# Fitting a minibinder to a helical face of a Yae1 domain protein

How can a small protein cover an oily surface while accommodating the charges at its rim? That is the problem posed by this site on the Essential protein Yae1 N-terminal domain-containing protein from Eubacteriales. Its helices display leucines, isoleucines and methionines, interspersed with glycines and bordered by glutamates.

Target sequence: MKETVDAFEDFSLDDEERYRAFRREMAIMDRKAEMKDAYEEGMEQGIEQGLEQGIEQGLKQGIEQGKQELVLNMLRTGISIEEIASMTNIPADLIGEWGNRRSQ

Starting binder, 65 residues: MSESRKEILLEVMEENLKKYSNSPEAEEAIKRLKALAKDKDISPSDLFQAGVEAEALFELIEKAR

In silico complex, binder last:
Amino acid sequence: MKETVDAFEDFSLDDEERYRAFRREMAIMDRKAEMKDAYEEGMEQGIEQGLEQGIEQGLKQGIEQGKQELVLNMLRTGISIEEIASMTNIPADLIGEWGNRRSQ
Amino acid sequence: MSESRKEILLEVMEENLKKYSNSPEAEEAIKRLKALAKDKDISPSDLFQAGVEAEALFELIEKAR
Repeated sequence: MKETVDAFEDFSLDDEERYRAFRREMAIMDRKAEMKDAYEEGMEQGIEQGLEQGIEQGLKQGIEQGKQELVLNMLRTGISIEEIASMTNIPADLIGEWGNRRSQ
Repeated sequence: MSESRKEILLEVMEENLKKYSNSPEAEEAIKRLKALAKDKDISPSDLFQAGVEAEALFELIEKAR
């Protein structure tokens, strides 16, 4: 039951199955690349355990950052806040807050 | 409508994934996102979430180097 990403356990069954298949493929590709680099750096068993824990923490943080980056890029492209909210299921208030912080 | 929104999402996600250069893994992820978008049962918000997670994974790989 444990996948490396916790955020997807609450999805609907049909979408969840397709999404989990995609996530497994992505995790396999990511793990192969990380194992190659980590093997060059040293400790095989400890590194494998640390990568699994680091992947989980990094994905949680990266998912939040990735949401903001995509929303900001959609705003830059000229897509309205209402349209973005409809496309992402992110509340328009939050999108507006992120847009206000992109100035500079 | 729903399909037009998925096309807009794909364009933004493809542009964002280009910053991970021409890695074969990034190209494969874009292909899978495009296939996911063609699935009528997948909503624009589900596609958005998948793209966010693909980017998060590639960002993590970049940091590990």

All structures and effects on binding described here come from computational prediction, not laboratory measurement.

The binder meets the site mainly with helix 1 and helix 3. Each step mutates the baseline, the best binder so far, and is compared with it. Mutations carry forward only where stated.

## Step 1: isoleucine 8 to threonine

Ile8, in helix 1, rests against target Ile79. Predicted affinity is essentially unchanged. Threonine keeps that contact and adds target Met87, suggesting that a small, partly polar side chain suffices.

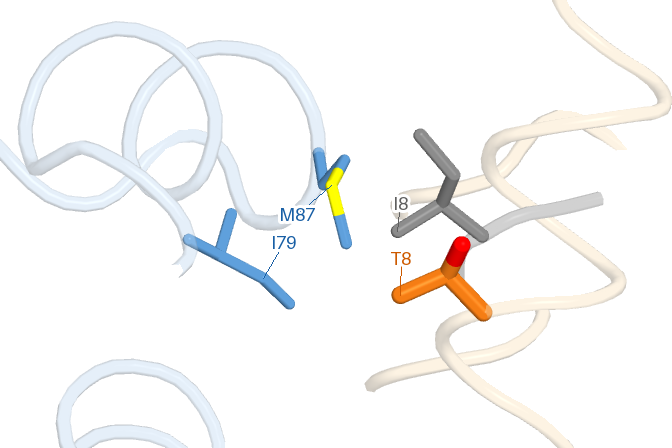
Isoleucine 8 to threonine beside Ile79 and Met87, with the old side chain gray, the new one orange and target residues blue. Here and below, any dashes link polar atoms that lie close in one sampled model; only those that persist from model to model count as bonds in the text.

## Step 2: isoleucine 8 to histidine

The same isoleucine, next to target Ile79, now gives way to a ring. Predicted affinity decreases, and no reliable binding arrangement emerges. Since threonine is tolerated, histidine's shape may matter more than its polarity.

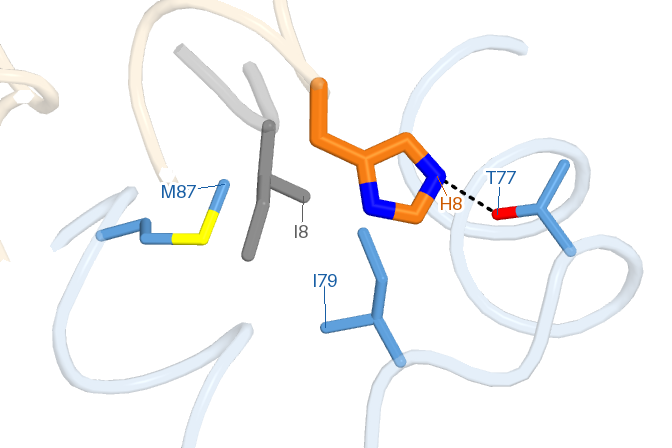
Isoleucine 8 to histidine near target Thr77, Ile79 and Met87.

## Step 3: arginine 5 to glutamine, glutamate 59 to arginine

In helix 1, Arg5 forms a salt bridge with target Glu83, hydrogen-bonds to Ser86 and touches Met87. In helix 3, Glu59 sits near the like-charged target Glu69. Predicted affinity increases, and both mutations enter the baseline.

Gln5 retains only the Met87 contact, while Arg59 pairs with Glu69. Turning repulsion into attraction plausibly helps, although neither mutation is tested alone.

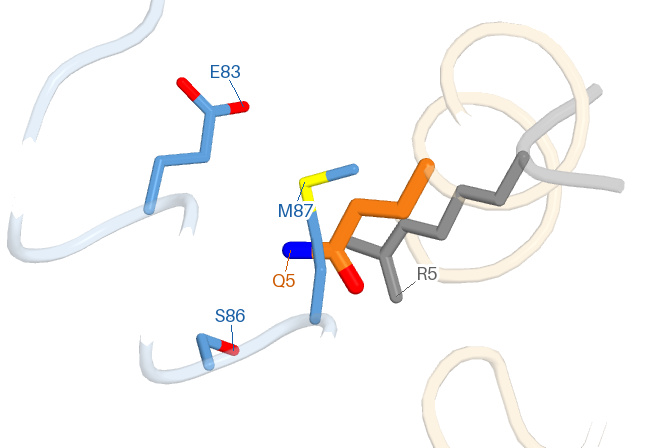
Arginine 5 to glutamine beside target Glu83, Ser86 and Met87.

## Step 4: leucine 60 to methionine

Leu60, in helix 3, grazes target Ile55. Predicted affinity holds steady. The binder shifts and methionine lies across target Ile55, Gly58 and Leu59, so broader contact need not bring a gain.

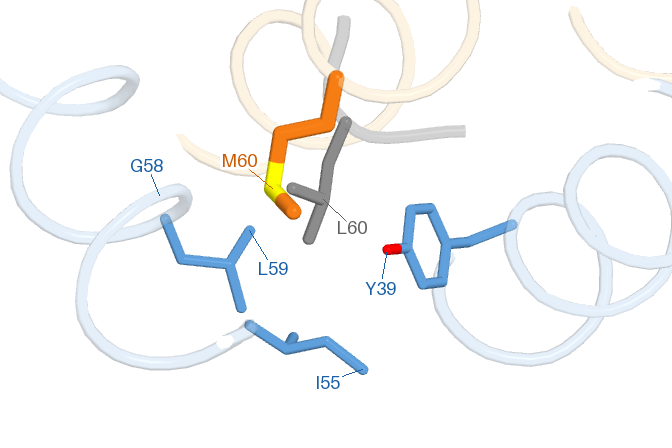
Leucine 60 to methionine near target Tyr39, Ile55, Gly58 and Leu59, with the old binder overlaid on the new pose.

## Step 5: leucine 9 to histidine

Leu9, in helix 1, nestles against target Met74 and Met87. Predicted affinity decreases sharply, and the binder's placement becomes uncertain. A polar ring probably suits these oily sulfur-containing side chains poorly.

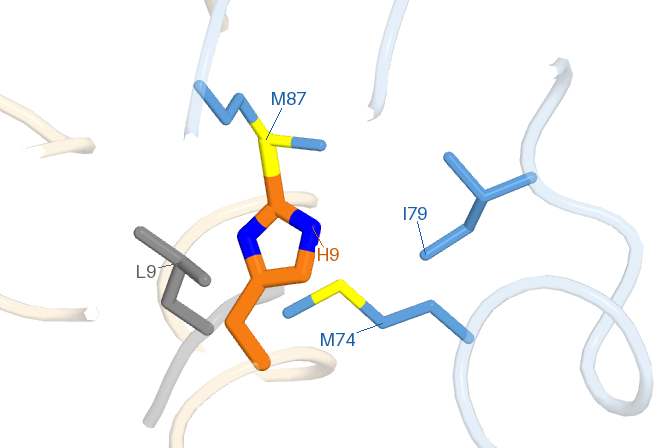
Leucine 9 to histidine near target Met74, Ile79 and Met87.

## Step 6: leucine 9 to alanine, valine 12 to alanine, alanine 50 to histidine, leucine 57 to valine

Leu9 and Val12 share target Met74, and Leu9 also meets Met87. In helix 3, Ala50 has no stable partner, and Leu57 skims target Phe8 and Leu59. A large decrease in predicted affinity follows, with no dependable pose. Stripping nonpolar cover from the methionines is a likely contributor.

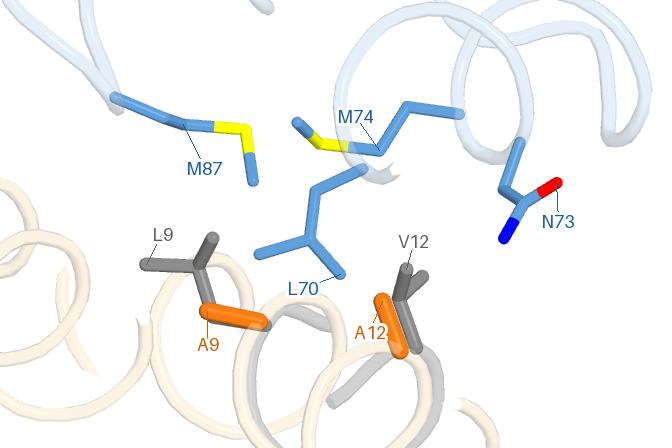
Valine 12 to alanine and leucine 9 to alanine, overlaid on the earlier pose near target Leu70, Asn73, Met74 and Met87.

## Step 7: serine 4 to glutamate, valine 12 to alanine, serine 45 to alanine, glutamine 49 to aspartate

Ser4 has no lasting target contact, and Val12 meets target Met74. In helix 3, Ser45 touches the target's Thr88 and Asn89, hydrogen-bonding to Asn89 and, backbone to backbone, to Met87. Gln49 brushes target Ile63 and Lys67. Predicted affinity hardly moves.

In a shifted pose, Glu4 and Asp49 lack steady partners and Ala12 makes only light contacts. Ala45 keeps the backbone bond, which needs no hydroxyl. Tolerance of Ala12 here points suspicion toward the other mutations in step 6.

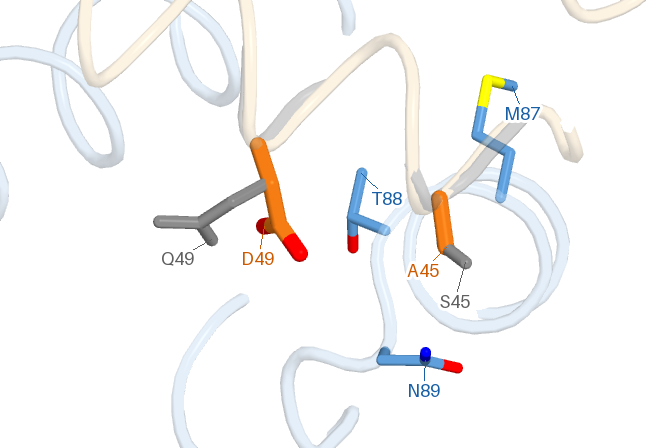
Serine 45 to alanine and glutamine 49 to aspartate, with target Met87, Thr88 and Asn89 and the old binder overlaid on the new pose.

## Step 8: valine 12 to phenylalanine

Val12 touches only target Met74. Predicted affinity increases, and Phe12 joins the baseline. Its ring spans target Asn73, Met74, Thr77 and Ile79, while binder Ile8 loses Ile79. The larger side chain probably buries surface that valine cannot reach.

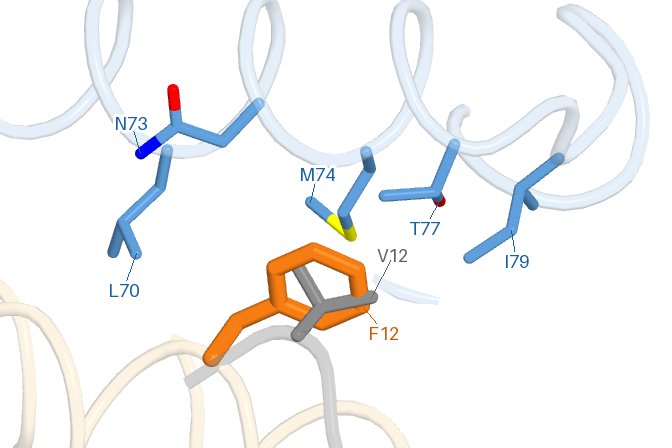
Valine 12 to phenylalanine among target Leu70, Asn73, Met74, Thr77 and Ile79.

## Step 9: methionine 1 to serine

Met1, at the binder's tip, makes no persistent target contact. An increase in predicted affinity brings Ser1 into the baseline. The pose shifts, but serine has no partner either, so contacts do not explain the gain.

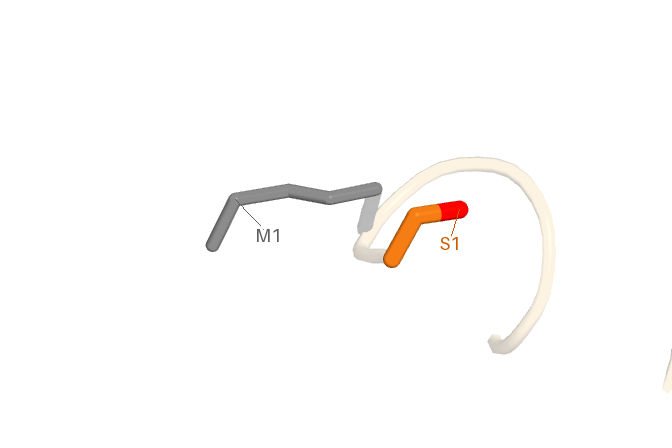
Methionine 1 to serine, with no target residue close enough to draw.

## Step 10: serine 45 to alanine, glutamine 49 to glutamate, glutamate 55 to isoleucine, arginine 59 to glutamate

Ser45 meets target Met87 and Thr88, and Gln49 skims Ile63 and Lys67. Target Glu69 lies near the like-charged Glu55 and pairs with Arg59, which also hydrogen-bonds to target Gln65. Predicted affinity stays about level.

The binder shifts, with Ala45 adding target Asn89 and Glu49 disengaged. Glu59 again faces Glu69, but Ile55 reaches target Leu70 and binder Lys19 pairs with Glu69. These effects may cancel.

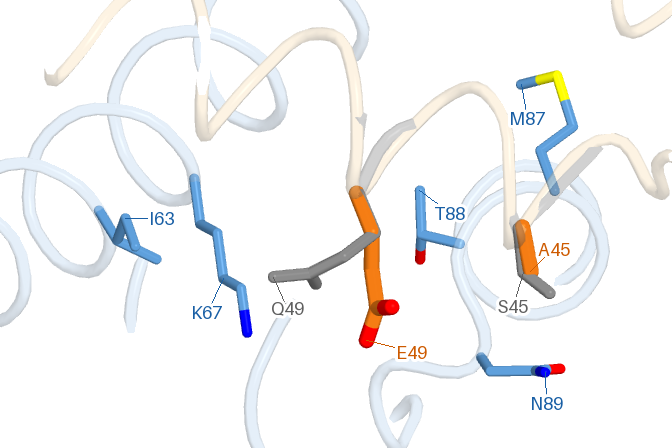
Serine 45 to alanine and glutamine 49 to glutamate near target Ile63, Lys67, Met87, Thr88 and Asn89.

## Step 11: isoleucine 8 to threonine, glutamate 14 to isoleucine, leucine 57 to arginine, leucine 60 to methionine

Ile8 now touches target Met87, and Glu14 has no steady partner. Leu57 and Leu60 share target Leu59, with Leu60 also on Ile55. Predicted affinity increases, and the baseline takes all four.

In the new pose, Thr8 keeps Met87, Ile14 remains uninvolved, Arg57 grazes Leu59, and Met60 covers target Gly58 and Leu59. No contact clearly explains the gain, and Thr8 and Met60 were each neutral earlier.

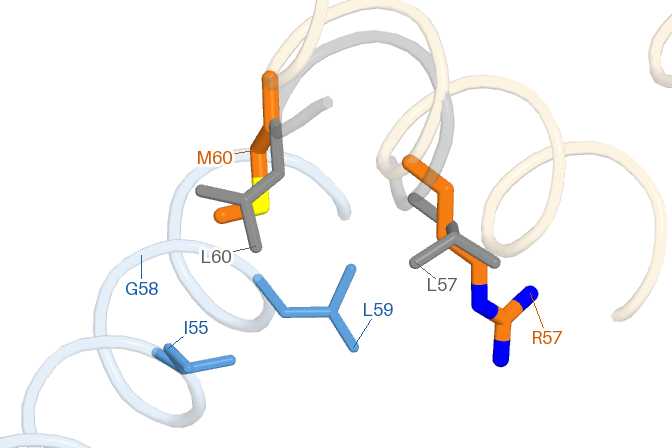
Leucine 60 to methionine and leucine 57 to arginine beside target Ile55, Gly58 and Leu59.

## Step 12: methionine 13 to histidine, tyrosine 20 to isoleucine, serine 45 to alanine, glutamine 49 to aspartate

Met13 leans on target Leu70, and Ser45 meets Met87 and Thr88. Tyr20 and Gln49 hydrogen-bond to target Glu69 and Lys67, respectively. Again predicted affinity increases, and all four carry forward.

His13 and Asp49 keep only faint contacts, Ile20 has none that persist, and Ala45 adds target Asn89. The pose shifts, and binder Glu55 no longer crowds Glu69. That relief may help, but the cause remains uncertain.

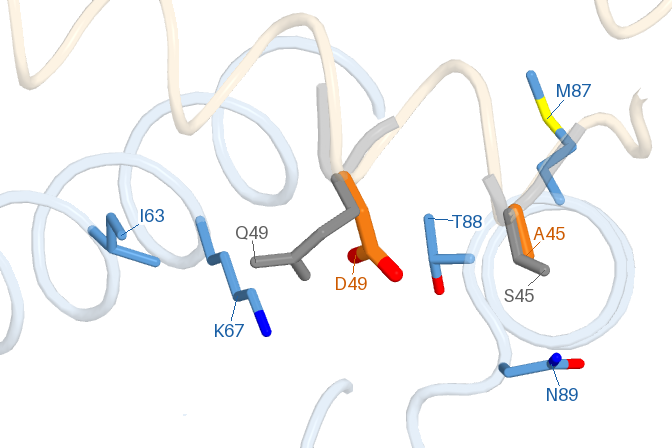
Serine 45 to alanine and glutamine 49 to aspartate, with target Ile63, Lys67, Met87, Thr88 and Asn89.

## Step 13: phenylalanine 12 to alanine, alanine 45 to serine, arginine 59 to glutamate, methionine 60 to alanine

Phe12 covers the target patch from Leu70 to Ile79, and Ala45 lies along Met87 to Asn89. Arg59 brushes target Gly66 and Glu69, while Met60 spans Ile55, Gly58 and Leu59. Predicted affinity decreases steeply.

The binder shifts: Ala12 merely grazes Leu70, Ser45 loses Asn89, Glu59 disengages and Ala60 keeps only Ile55. Lost packing at both ends of the interface probably contributes.

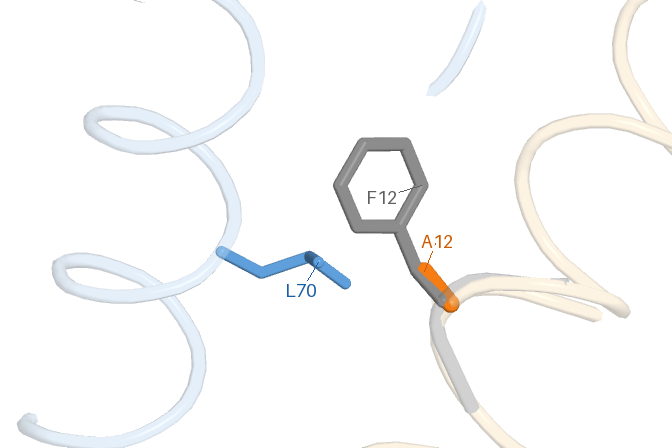
Phenylalanine 12 to alanine near target Leu70, with the old binder overlaid on the new pose.

## Step 14: phenylalanine 12 to leucine

Phe12 contacts target Leu70, Asn73, Met74, Thr77 and Ile79. There is little change in predicted affinity. Leucine keeps only Leu70 and Met74, suggesting that nonpolar bulk matters more than aromaticity.

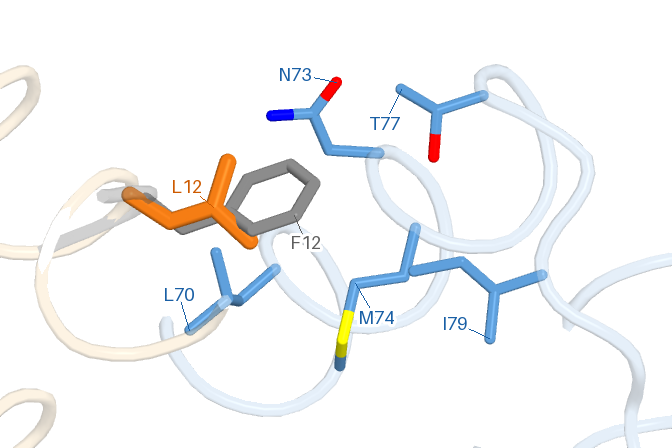
Phenylalanine 12 to leucine among target Leu70, Asn73, Met74, Thr77 and Ile79.

## Step 15: leucine 9 to glutamine, phenylalanine 12 to tryptophan

Leu9 bridges target Met74 and Met87, beside the patch under Phe12. Predicted affinity decreases greatly. Gln9 hydrogen-bonds to the Met87 backbone but loses Met74, and Trp12 loses target Leu70 and Ile79. The new bond apparently cannot repay the lost packing, though either mutation could be responsible.

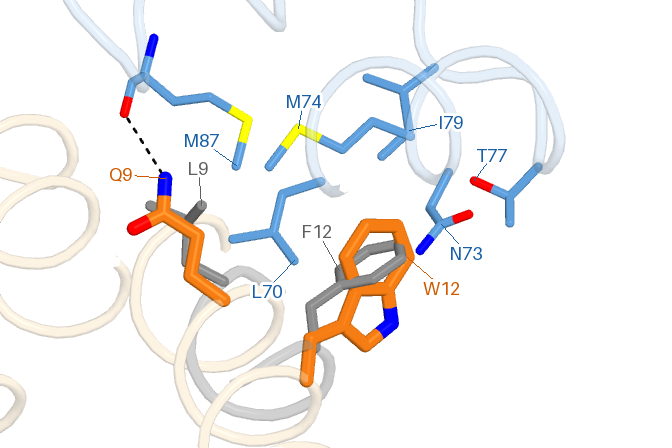
Phenylalanine 12 to tryptophan and leucine 9 to glutamine, with target Leu70, Asn73, Met74, Thr77, Ile79 and Met87.

## Step 16: asparagine 16 to phenylalanine, proline 44 to tyrosine, alanine 56 to valine, arginine 57 to glutamate

Asn16 skims target Leu70. Along helix 3, Pro44 meets target Met87, Ala56 sits on Gly62 and Ile63, and Arg57 touches Leu59. The decrease in predicted affinity is large, and no trustworthy pose remains. Three side chains grow, so crowding is plausible, especially where glycine lets the helices approach closely.

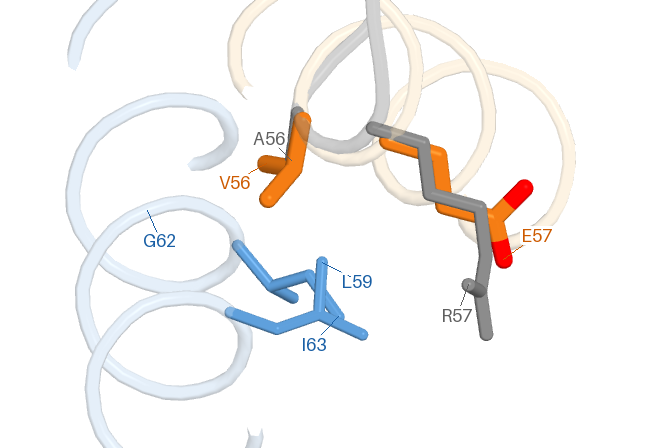
Alanine 56 to valine and arginine 57 to glutamate, overlaid on the earlier pose beside target Leu59, Gly62 and Ile63.

## Step 17: asparagine 16 to serine

Asn16, in helix 1, only lightly contacts target Leu70. Predicted affinity is about the same. Both Ser16 and Phe12 lose touch with Leu70, so those contacts seem dispensable.

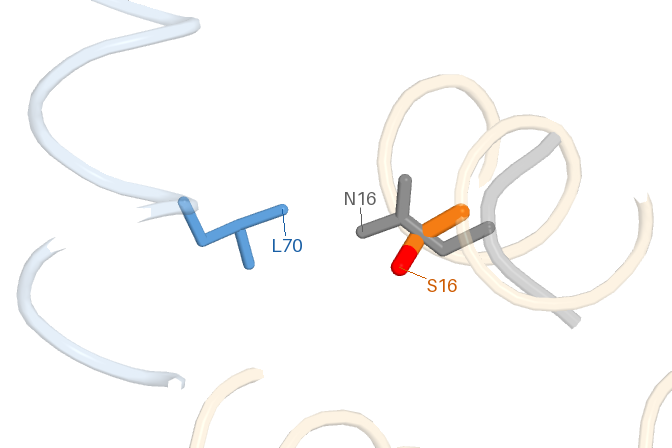
Asparagine 16 to serine near target Leu70.

## Step 18: valine 52 to threonine, alanine 56 to glycine, arginine 57 to lysine, arginine 59 to leucine

Val52 and Ala56 together cover target Gly62, Ile63, Gly66 and Lys67. Arg57 touches target Leu59, and Arg59 grazes Gly66 and Glu69. Here predicted affinity decreases.

Thr52 keeps only Lys67, and Gly56 makes faint contacts. Lys57 retains its partner, while binder Leu59 meets target Gly62 and Gln65. Looser packing may be the cause, along with glycine's tendency to destabilize helices.

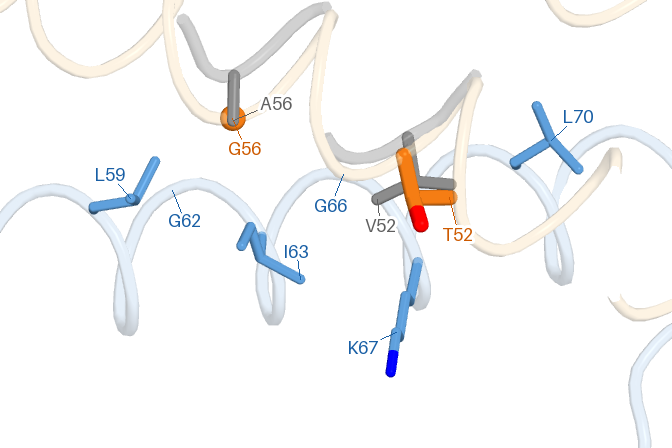
Valine 52 to threonine and alanine 56 to glycine along target Leu59, Gly62, Ile63, Gly66, Lys67 and Leu70.

## Step 19: leucine 9 to histidine, phenylalanine 12 to tyrosine, alanine 45 to valine, phenylalanine 48 to asparagine

Leu9 and Phe12 share target Met74, and Ala45 hydrogen-bonds to the Met87 backbone. Phe48, in helix 3, fits among target Lys67, Leu70, Thr88 and Ile90. Predicted affinity decreases markedly.

His9 still touches both target methionines, but Tyr12 leaves Met74 and Val45 loses the backbone bond. Asn48 bonds to that backbone instead, while packing only against Leu70. Polar groups probably suit this oily center poorly, and His9 was already costly alone.

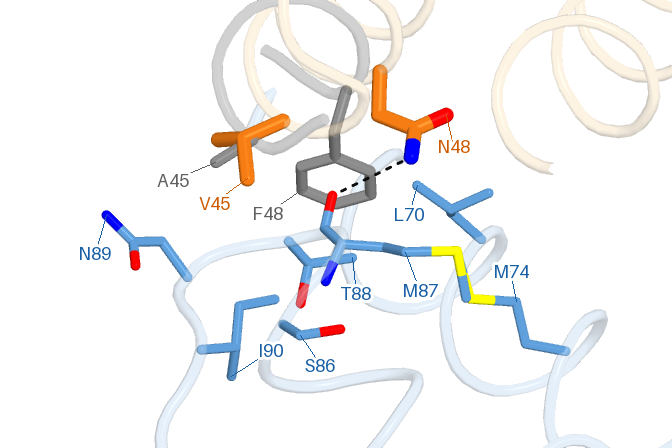
Phenylalanine 48 to asparagine and alanine 45 to valine near target Leu70, Met74 and Ser86 through Ile90.

## The resulting design

The best design is the baseline from step 12, with a confidently modelled interface and a large increase in predicted affinity over the start.

Final sequence: SSESQKETLLEFHIENLKKISNSPEAEEAIKRLKALAKDKDISPADLFDAGVEAEARFRMIEKAR

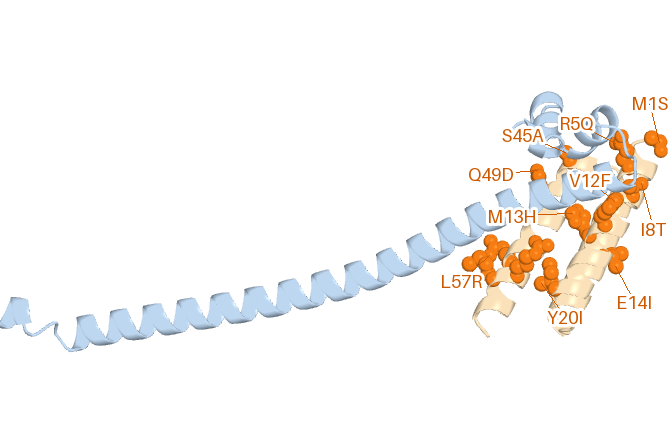
The final complex, with the target pale blue, the binder pale orange and side chains that differ from the start as orange spheres.

## What this target wants

The predictions favor a nonpolar center: binder Leu9 against target Met74 and Met87, with phenylalanine or leucine beside it at position 12. Phe48, Val52 and a compact Ala56 continue the packing along the target helix, although they are only mutated in groups. Position 45 suits alanine or serine, both of which preserve the backbone bond to target Met87.

The rim is more forgiving in these models. Binder position 8 accepts isoleucine or threonine, and position 60 leucine or methionine. Gln5 hydrogen-bonds to target Glu83 and Ser86 in the final complex. Easing repulsion near target Glu69 may help, but the Arg59 salt bridge does not persist.

The predictions argue against histidine at positions 8 and 9 and, less directly, against shrinking several packing residues together, crowding helix 3 or trading buried nonpolar contact for a hydrogen bond.